A surface that mixes aromatic and aliphatic side chains with charged ones poses a double problem: a binder must cover the greasy parts without stranding a charge. The site considered here, on a phage protein from Bacteroidales, was such a surface, built largely from helices and a loop. Structures and outcomes alike were predicted, and no binding was measured.

Target: MYKKELKGEIIMPTVLRETYPTAKKEHICEFCACKIQPGQKYVRQTNVYDRTLYDFVTHQECNELAHELMMYDDYDDSGLDGESFRSQLYSYIYDKHIEDIYTNWKFNRYEIVKKVLKELKNE

Starting minibinder: SRMERLQAVAFELVPLAKEARRRAAEGSEEGAEEAEFLKGQLAVVMNLQFDIAEVLKDRASAKGQRSQ

The two are predicted to dock like this:
């Protein structure tokens, strides 16, 4: 089932603040769903969406990959959630690596993000 | 295990997807339709394999935005 757009306007989150702290405890990356470990520098956005204030945290690499693969520039431009990020990551792997998708790319998503970034930087 | 069953499903589907993609490249409409269908099926399998959903299932609606 697809989302209905008849009543909705395109609603975008507003980024009030974006910082790059070093994690002092474990967090869960909103994009890849893997852990952000203590000691890692990560992205923290303080956003407002539908009158709700919230933080949105990701690995630096996951945010970088979202930019590199133009995930923020989707035709909808309504913001990027973890499901869309993971779906677009999969689509990239399917298109580029179908021959070995389940032998070389089956590990956790954060490791896959890092491999894709390395690949893109070498192109 | 569930992971092993998902891998077995993927091993059966990947060759079919590759063949469908080849047929689509040769101009087959049936090949193109099958390639899209199999891409969707493999997407479900891959996401289940990567899924640590018990941690983030209830957070799927949170959104990030490009910083200006």
């Amino acid at each position: 089932m697809y989302k209905k757009e008849l009543k909705g306007e395109i609603i975008m989150p507003t980024v009030l603040r974006e910082t790059y702290p070093t994690a002092k405890k474990e967090h869960i990356c909103e994009f890849c769903a893997c852990k952000i470990q203590p000691g890692q520098k990560y992205v923290r956005q303080t956003n407002v969406y539908d009158r709700t204030l919230y933080d949105f945290v990701t690995h630096q690499e996951c945010n970088e990959l979202a930019h590199e693969l133009m995930m923020y520039d989707d035709y909808d431009d309504s913001g990027l959630d973890g499901e869309s990020f993971r779906s677009q990551l999969y689509s990239y792997i399917y298109d580029k690596h179908i021959e070995d998708i389940y032998t070389n790319w089956k590990f956790n998503r954060y490791e896959i993000v890092k491999k894709v970034l390395k690949e893109l930087k070498n192109e | 295990s569930r992971m092993e069953r998902l891998q077995a499903v993927a091993f059966e589907l990947v060759p079919l997807a590759k063949e469908a993609r080849r047929r689509a490249a040769e101009g087959s409409e049936e090949g193109a339709e099958e390639a899209e269908f199999l891409k969707g099926q493999l997407a479900v399998v891959m996401n289940l394999q990567f899924d640590i959903a018990e941690v983030l299932k209830d957070r799927a609606s949170a959104k990030g935005q490009r910083s200006q």

The binder began with two helices against the target. Each design was made from, and compared with, the best one so far, called the incumbent.

## Design 1

K39E, R59Y and A62F appeared detrimental to predicted binding, and no reliable pose emerged. On the binder's second helix, Lys39 had formed a salt bridge with target Asp95, Arg59 another with target Glu30, and Ala62 had touched target Phe56. Glutamate facing Asp95 would plausibly be repelled, though any of the replacements could have contributed.

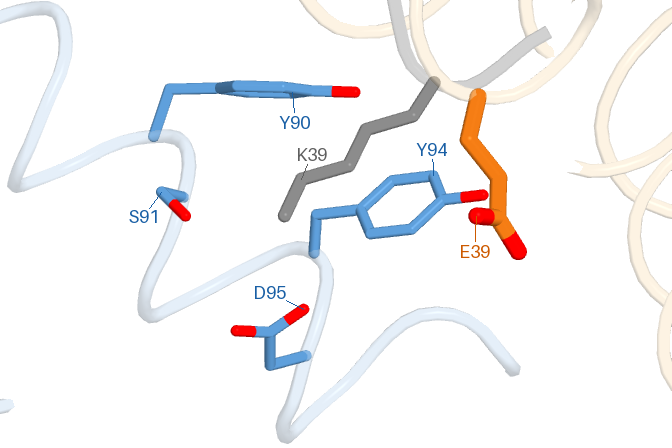
K39E overlaid on the incumbent's pose near target Tyr90, Ser91, Tyr94 and Asp95, with the old side chain gray, the new one orange and target residues blue. Only one of the repeated predictions is pictured each time, with dashes for its possible hydrogen bonds; the text counts only contacts that most of the models share.

## Design 2

With M46R, K63L and Q65L in place, the binder roughly matched the incumbent in predicted binding. Binder Met46 had lain against target Tyr90, Ile93, Ile101 and Tyr102; arginine kept only Tyr90. Neither new leucine, near the C-terminus, held a contact, and the pose shifted. These losses left the tie unexplained, and the incumbent stayed.

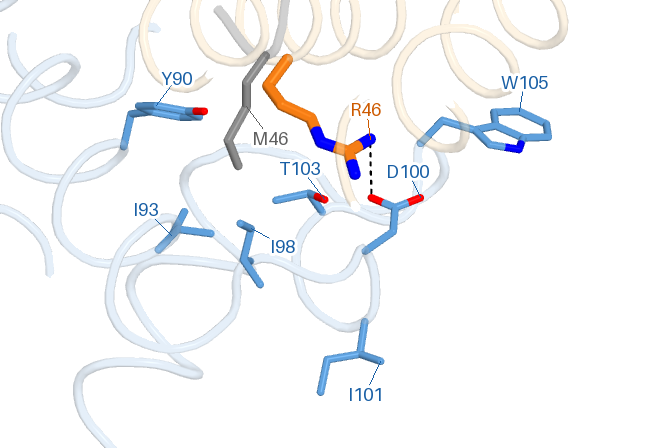
M46R with target Tyr90, Ile93 and Ile101.

## Design 3

The bottom line on A10L, R21A and M46I was poorer predicted binding, without a dependable pose. On the first helix, Ala10 had touched target Tyr102, while Arg21 had hydrogen-bonded to the backbone of target Tyr94. Alanine could not supply that bond, and branched isoleucine may have fitted Met46's place badly.

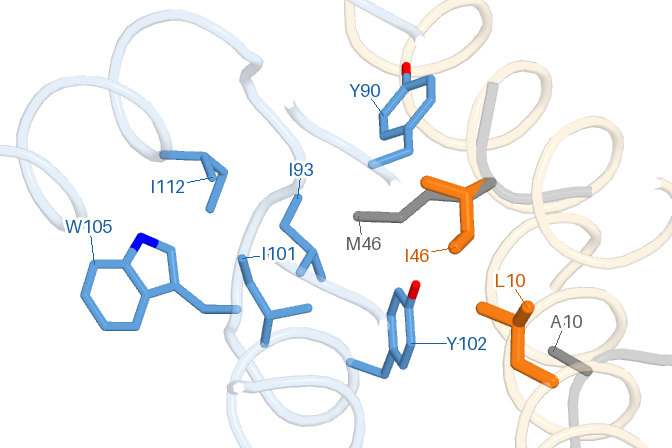
M46I and A10L with target Tyr90, Ile93, Ile101 and Tyr102.

## Design 4

In a word, the prediction for V45Y, L56M and A62V was neutral. On the second helix, Tyr45 only grazed target Tyr102, where valine had packed, and Met56 let go of target Ala33. Binder Val62 added target Tyr54 alongside Phe56. Gains and losses perhaps cancelled, and nothing was carried forward.

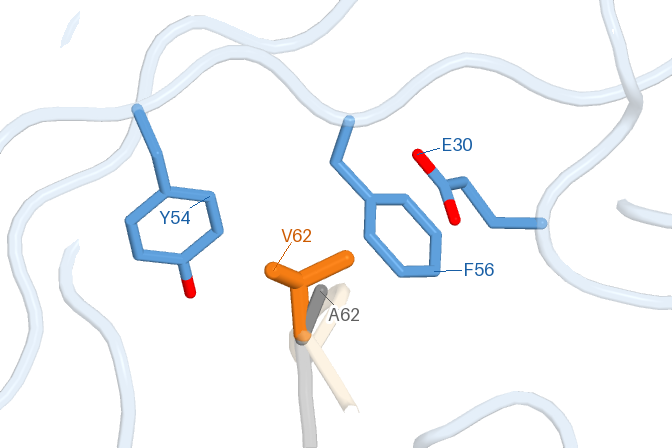
A62V with target Glu30, Tyr54 and Phe56.

## Design 5

Modelling R21L, K39G and M46S suggested poorer binding, and the binder could not be placed with confidence. The original residues had all gripped the target helix bearing Tyr90 and Tyr94. Removing two positive charges and shrinking the methionine probably surrendered polar bonds and nonpolar cover together.

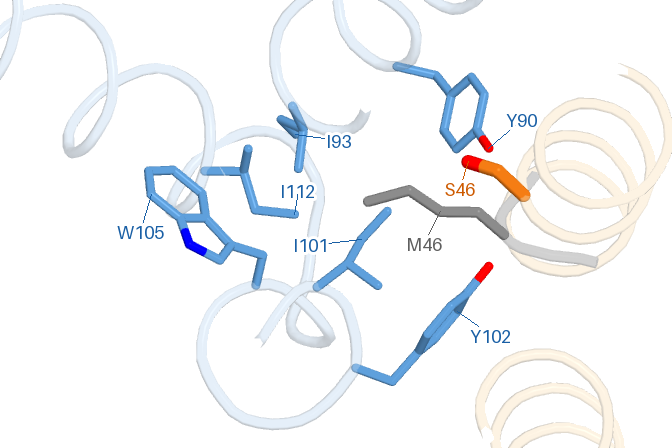
M46S overlaid on the incumbent's pose near target Tyr90, Ile93, Ile101 and Tyr102.

## Design 6

Introducing K18Q, K39I and L42A lowered predicted affinity and left the pose uncertain. Binder Lys18 had rested on target Ile98 and Glu99, and binder Leu42 on target Tyr94 and Tyr102. Alanine offered those rings less surface, and isoleucine could not pair with target Asp95; either might have mattered.

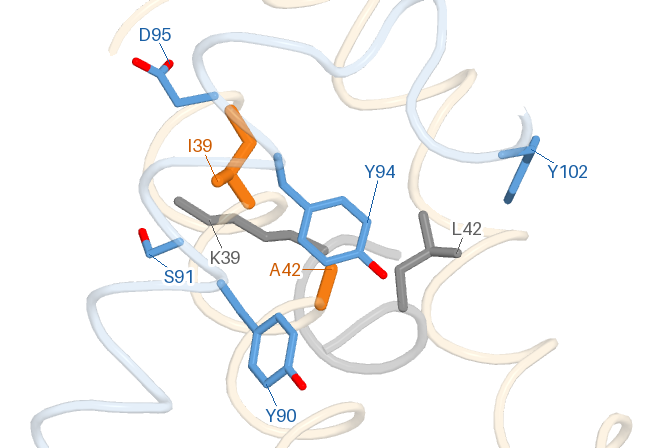
K39I and L42A with target Tyr94, Asp95 and Tyr102.

## Design 7

L42E, M46L and A62L appeared harmful to modelled binding, yielding no trustworthy pose. Glutamate put a charge where binder Leu42 had packed against tyrosines, a likely desolvation cost. The new leucines also reshaped the side chains that had faced target Ile93 and Phe56.

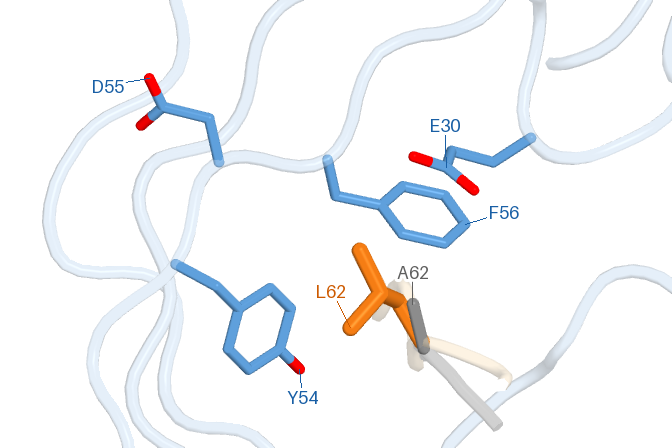
A62L with target Glu30, Tyr54 and Phe56.

## Design 8

With R21L, F50E and S67K in place, the binder was predicted to underperform the incumbent and had no settled pose. Binder Phe50 had lain on target Arg109 and Ile112, whereas binder Ser67 had merely brushed target Glu18. Losing the ring, or Arg21's hydrogen bond, seemed the likelier cause.

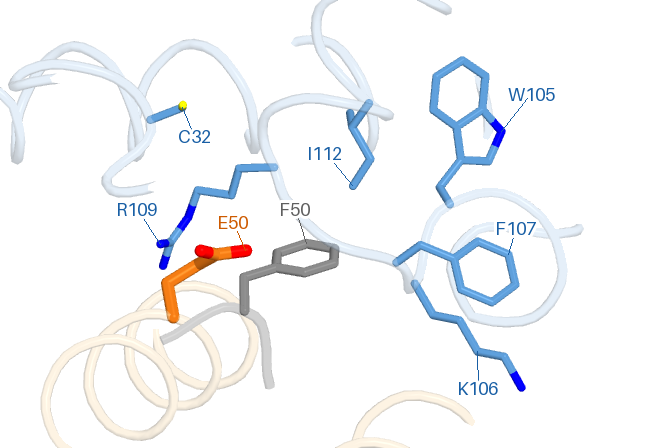
F50E overlaid on the incumbent's pose near target Trp105, Arg109 and Ile112.

## Design 9

For K18M, A43M and Q65L, the bottom line was greatly improved predicted binding. Met18, on the first helix, kept lysine's contacts with target Ile98 and Glu99. Met43, on the second, reached beyond target Tyr90 to Ser91 and Tyr94. Binder Leu65 added target Thr14 and Asn47, although it had found no partner in design 2.

Broader nonpolar packing plausibly outweighed the loss of hydrogen bonds from binder Arg21 and Lys39. All three replacements passed into the new incumbent.

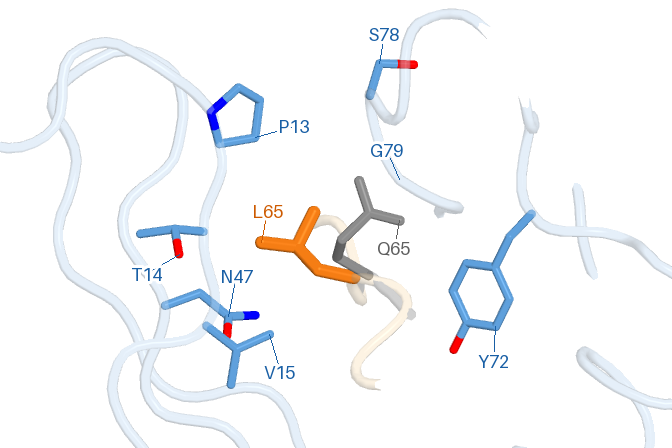
Q65L with target Pro13, Thr14, Val15 and Asn47.

## Design 10

The one-word forecast for E33R, N47D and Q49M was better. Binder Asn47 had simply touched target Tyr90; aspartate added a hydrogen bond to it and a salt bridge with target Arg109. Binder Met49 gave up a hydrogen bond but still packed against target Tyr102 and Phe107, while position 33 stayed off the interface. The new charge pair was a plausible source of the gain, and this design became the incumbent.

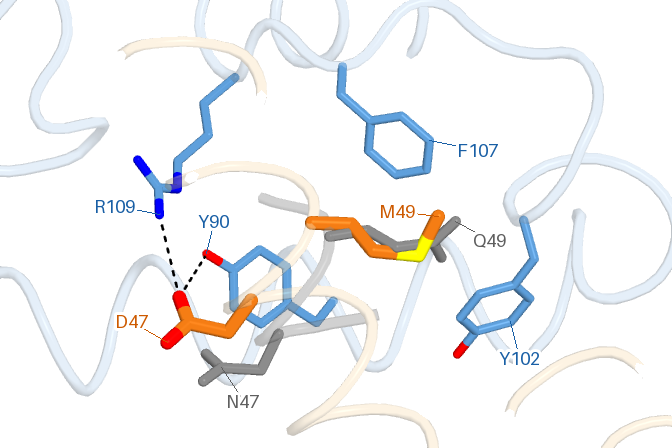
Q49M and N47D with target Tyr90, Tyr102, Phe107 and Arg109.

## Design 11

Evaluating Q7N, M49L and A60G suggested far poorer binding in the model. Binder Gln7, early in the first helix, had hydrogen-bonded to the backbone of target Tyr102; asparagine bonded to target Trp105 instead. Binder Leu49 likewise traded Tyr102 and Phe107 for Trp105. Gly60, which grazed target Asp81, may have loosened the second helix, since the contacts hardly explained so large a drop.

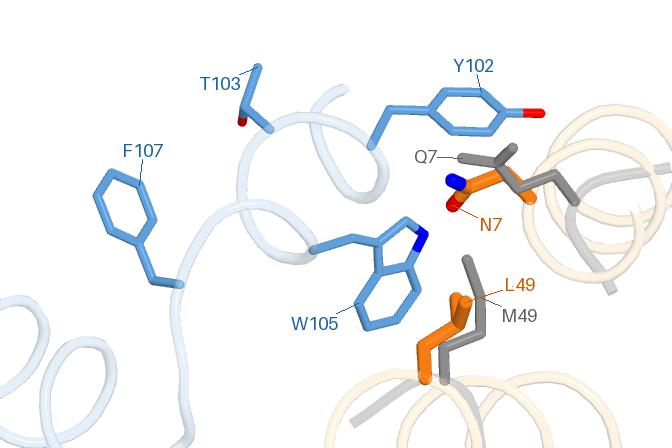
Q7N and M49L with target Tyr102, Trp105 and Phe107.

## Design 12

Introducing Q7V, M46L and D47W reduced the computed affinity. Binder Val7 exchanged a hydrogen bond for packing on target Trp105, and Leu46 lost target Tyr94 and Tyr102. Binder Trp47 spread over target Glu83, Arg86, Ser87 and Tyr90 but forfeited the Arg109 salt bridge. Extra surface apparently did not repay these losses.

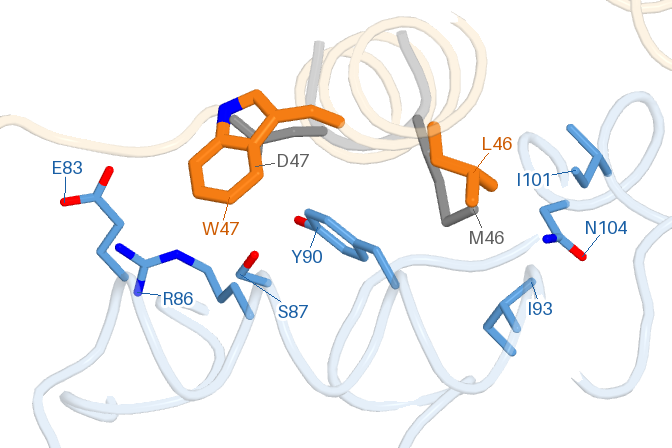
M46L and D47W with target Arg86, Tyr90, Ile93 and Ile101.

## Design 13

V9I, A53I and G64L appeared beneficial to predicted binding. On the second helix, Ala53 had touched only target Phe107; isoleucine also reached Trp105 and Asn108 in the same loop. Binder positions 9 and 64 made no lasting contact before or after, so filling space beside the loop was the most visible explanation. This design took over as the incumbent.

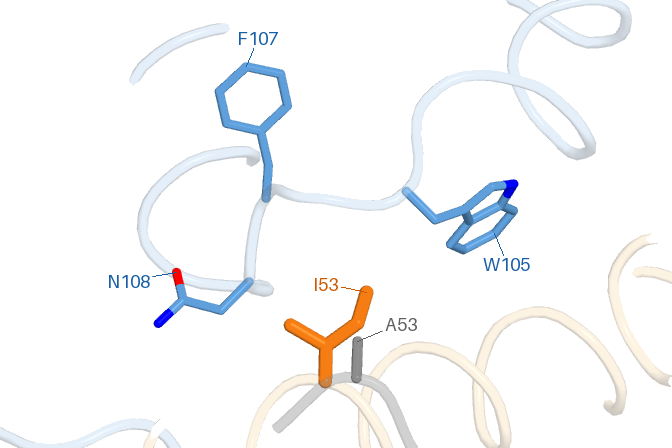
A53I with target Trp105, Phe107 and Asn108.

## Design 14

With A10W, V14G and M46L in place, the binder fell short of the incumbent in the prediction. Binder Trp10 left target Tyr102 for Ile98 and Trp105. Binder Val14 had packed on target Ile98, Ile101 and Tyr102, but glycine scarcely reached Ile98, and Leu46 retained only target Tyr90. The target's isoleucines were probably left poorly covered.

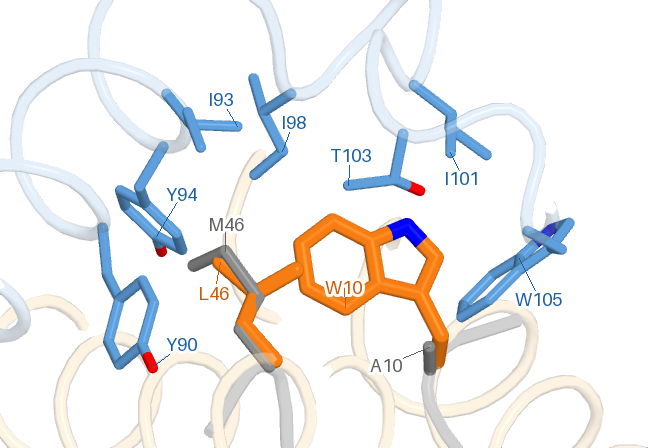
M46L and A10W with target Tyr90, Ile98, Ile101 and Trp105.

## Design 15

R21M, F50H and E54Q came down to much poorer predicted binding, with no credible pose. Binder Phe50 had by now nestled among target Tyr90, Ile93, Trp105, Asn108, Arg109 and Ile112, a setting that smaller, more polar histidine might suit badly. Methionine also removed Arg21's hydrogen-bonding group, while glutamine altered binder Glu54, a partner of target Asn108.

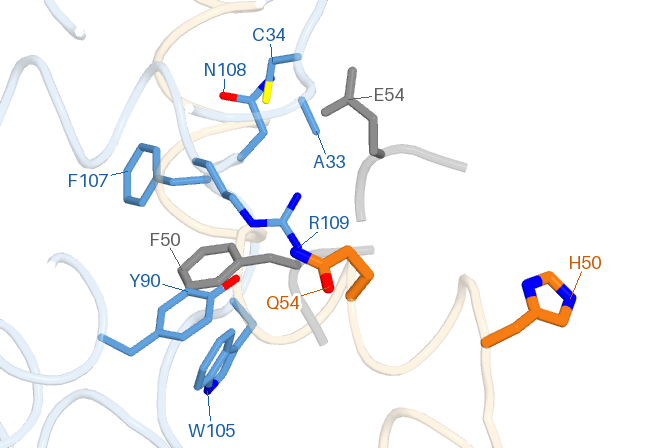
F50H and E54Q overlaid on the incumbent's pose near target Cys34, Trp105, Asn108 and Arg109.

## Design 16

Summed up briefly, M18E, K39W and D58W were predicted to be far worse, and no convincing pose remained. Binder Lys39 and Asp58 had formed salt bridges with target Asp95 and Lys35, which tryptophan could not preserve. Binder Glu18 would also have faced target Glu99, so lost attraction and new repulsion may have combined.

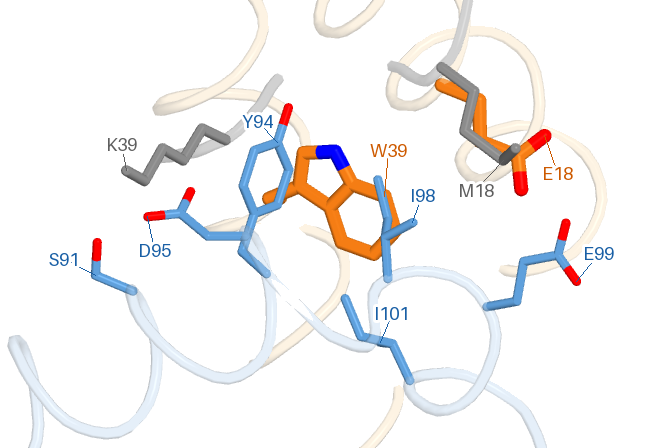
K39W and M18E overlaid on the incumbent's pose near target Tyr94, Asp95, Ile98 and Glu99.

## Design 17

Modelling Q7N, D47L and K57E pointed to weaker binding. Binder position 7 remained marginal. Leu47 still touched target Tyr90 but lost the bonds to it and to Arg109. Binder Glu57 hydrogen-bonded to target Asn108, yet gave up lysine's salt bridge with target Glu111. The broken charge pairs were the likeliest cause.

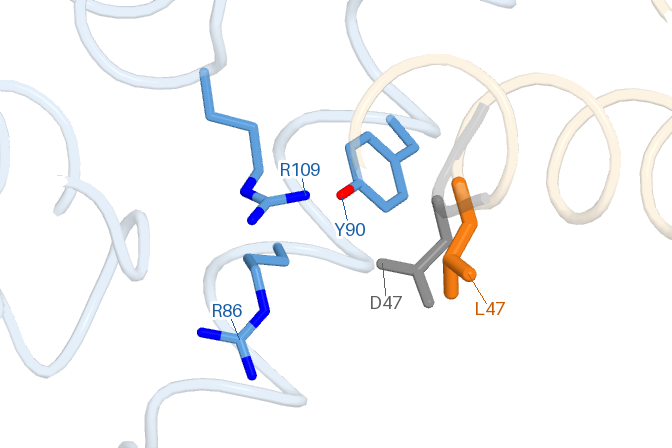
D47L with target Arg86, Tyr90 and Arg109.

## Design 18

Introducing R21E, M43L and F50I lowered the expected affinity. Binder Glu21 still hydrogen-bonded to target Tyr94 but lost Ile98. Binder Leu43 kept target Tyr90 without Ser87 or Ser91, and Ile50 no longer reached target Ile93. Each shorter side chain covered less, which probably added up.

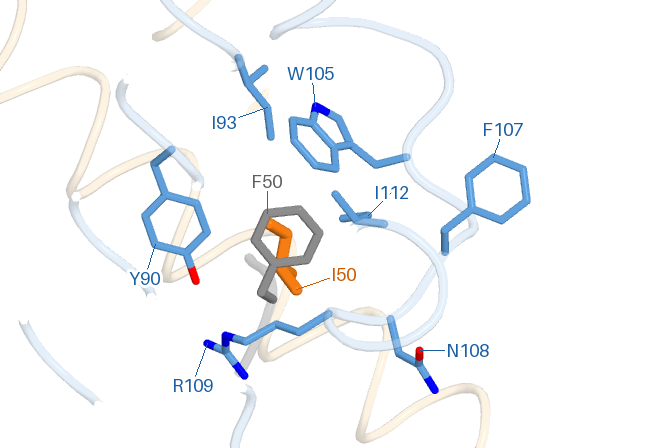
F50I with target Tyr90, Ile93, Trp105 and Ile112.

## The final design

Design 13 was the best overall, with a confidently modelled interface and far better predicted binding than the start. It carried V9I, K18M, E33R, A43M, N47D, Q49M, A53I, G64L and Q65L.

Final sequence: SRMERLQAIAFELVPLAMEARRRAAEGSEEGAREAEFLKGQLMVVMDLMFDIIEVLKDRASAKLLRSQ

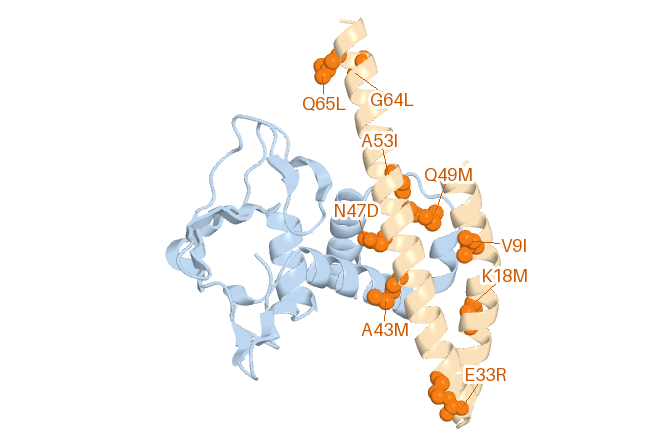
The final complex, with the target pale blue, the binder pale orange and side chains that differ from the start as orange spheres.

Replacements always came in groups, so the preferences at individual positions remained inferences. The predictions favored a nonpolar core on the binder's second helix: Leu42, Met43 and Met46 over the target's Tyr90, Tyr94 and neighboring isoleucines, with Met49, Phe50 and Ile53 against the Trp105 loop. From the first helix, Val14 and Met18 covered target Ile98. The C-terminal residues, including Leu65, held no steady contact in the final model.

Around that core, the predictions favored matched charges: binder Lys39 with target Asp95, binder Asp47 and Asp51 with target Arg109, binder Lys57 with target Glu111, and binder Asp58 with target Lys35. Binder Arg21 supplied both packing and a hydrogen bond at target Tyr94.

Every design that replaced Arg21, Lys39, Leu42, Asp47 or Phe50 was predicted to bind worse, and no replacement of Met46 accompanied a gain, although arginine was tolerated in a shifted pose. The things to avoid, by these predictions, were shortening the core side chains, placing acids opposite the target's acids, and trading a salt bridge for bulk.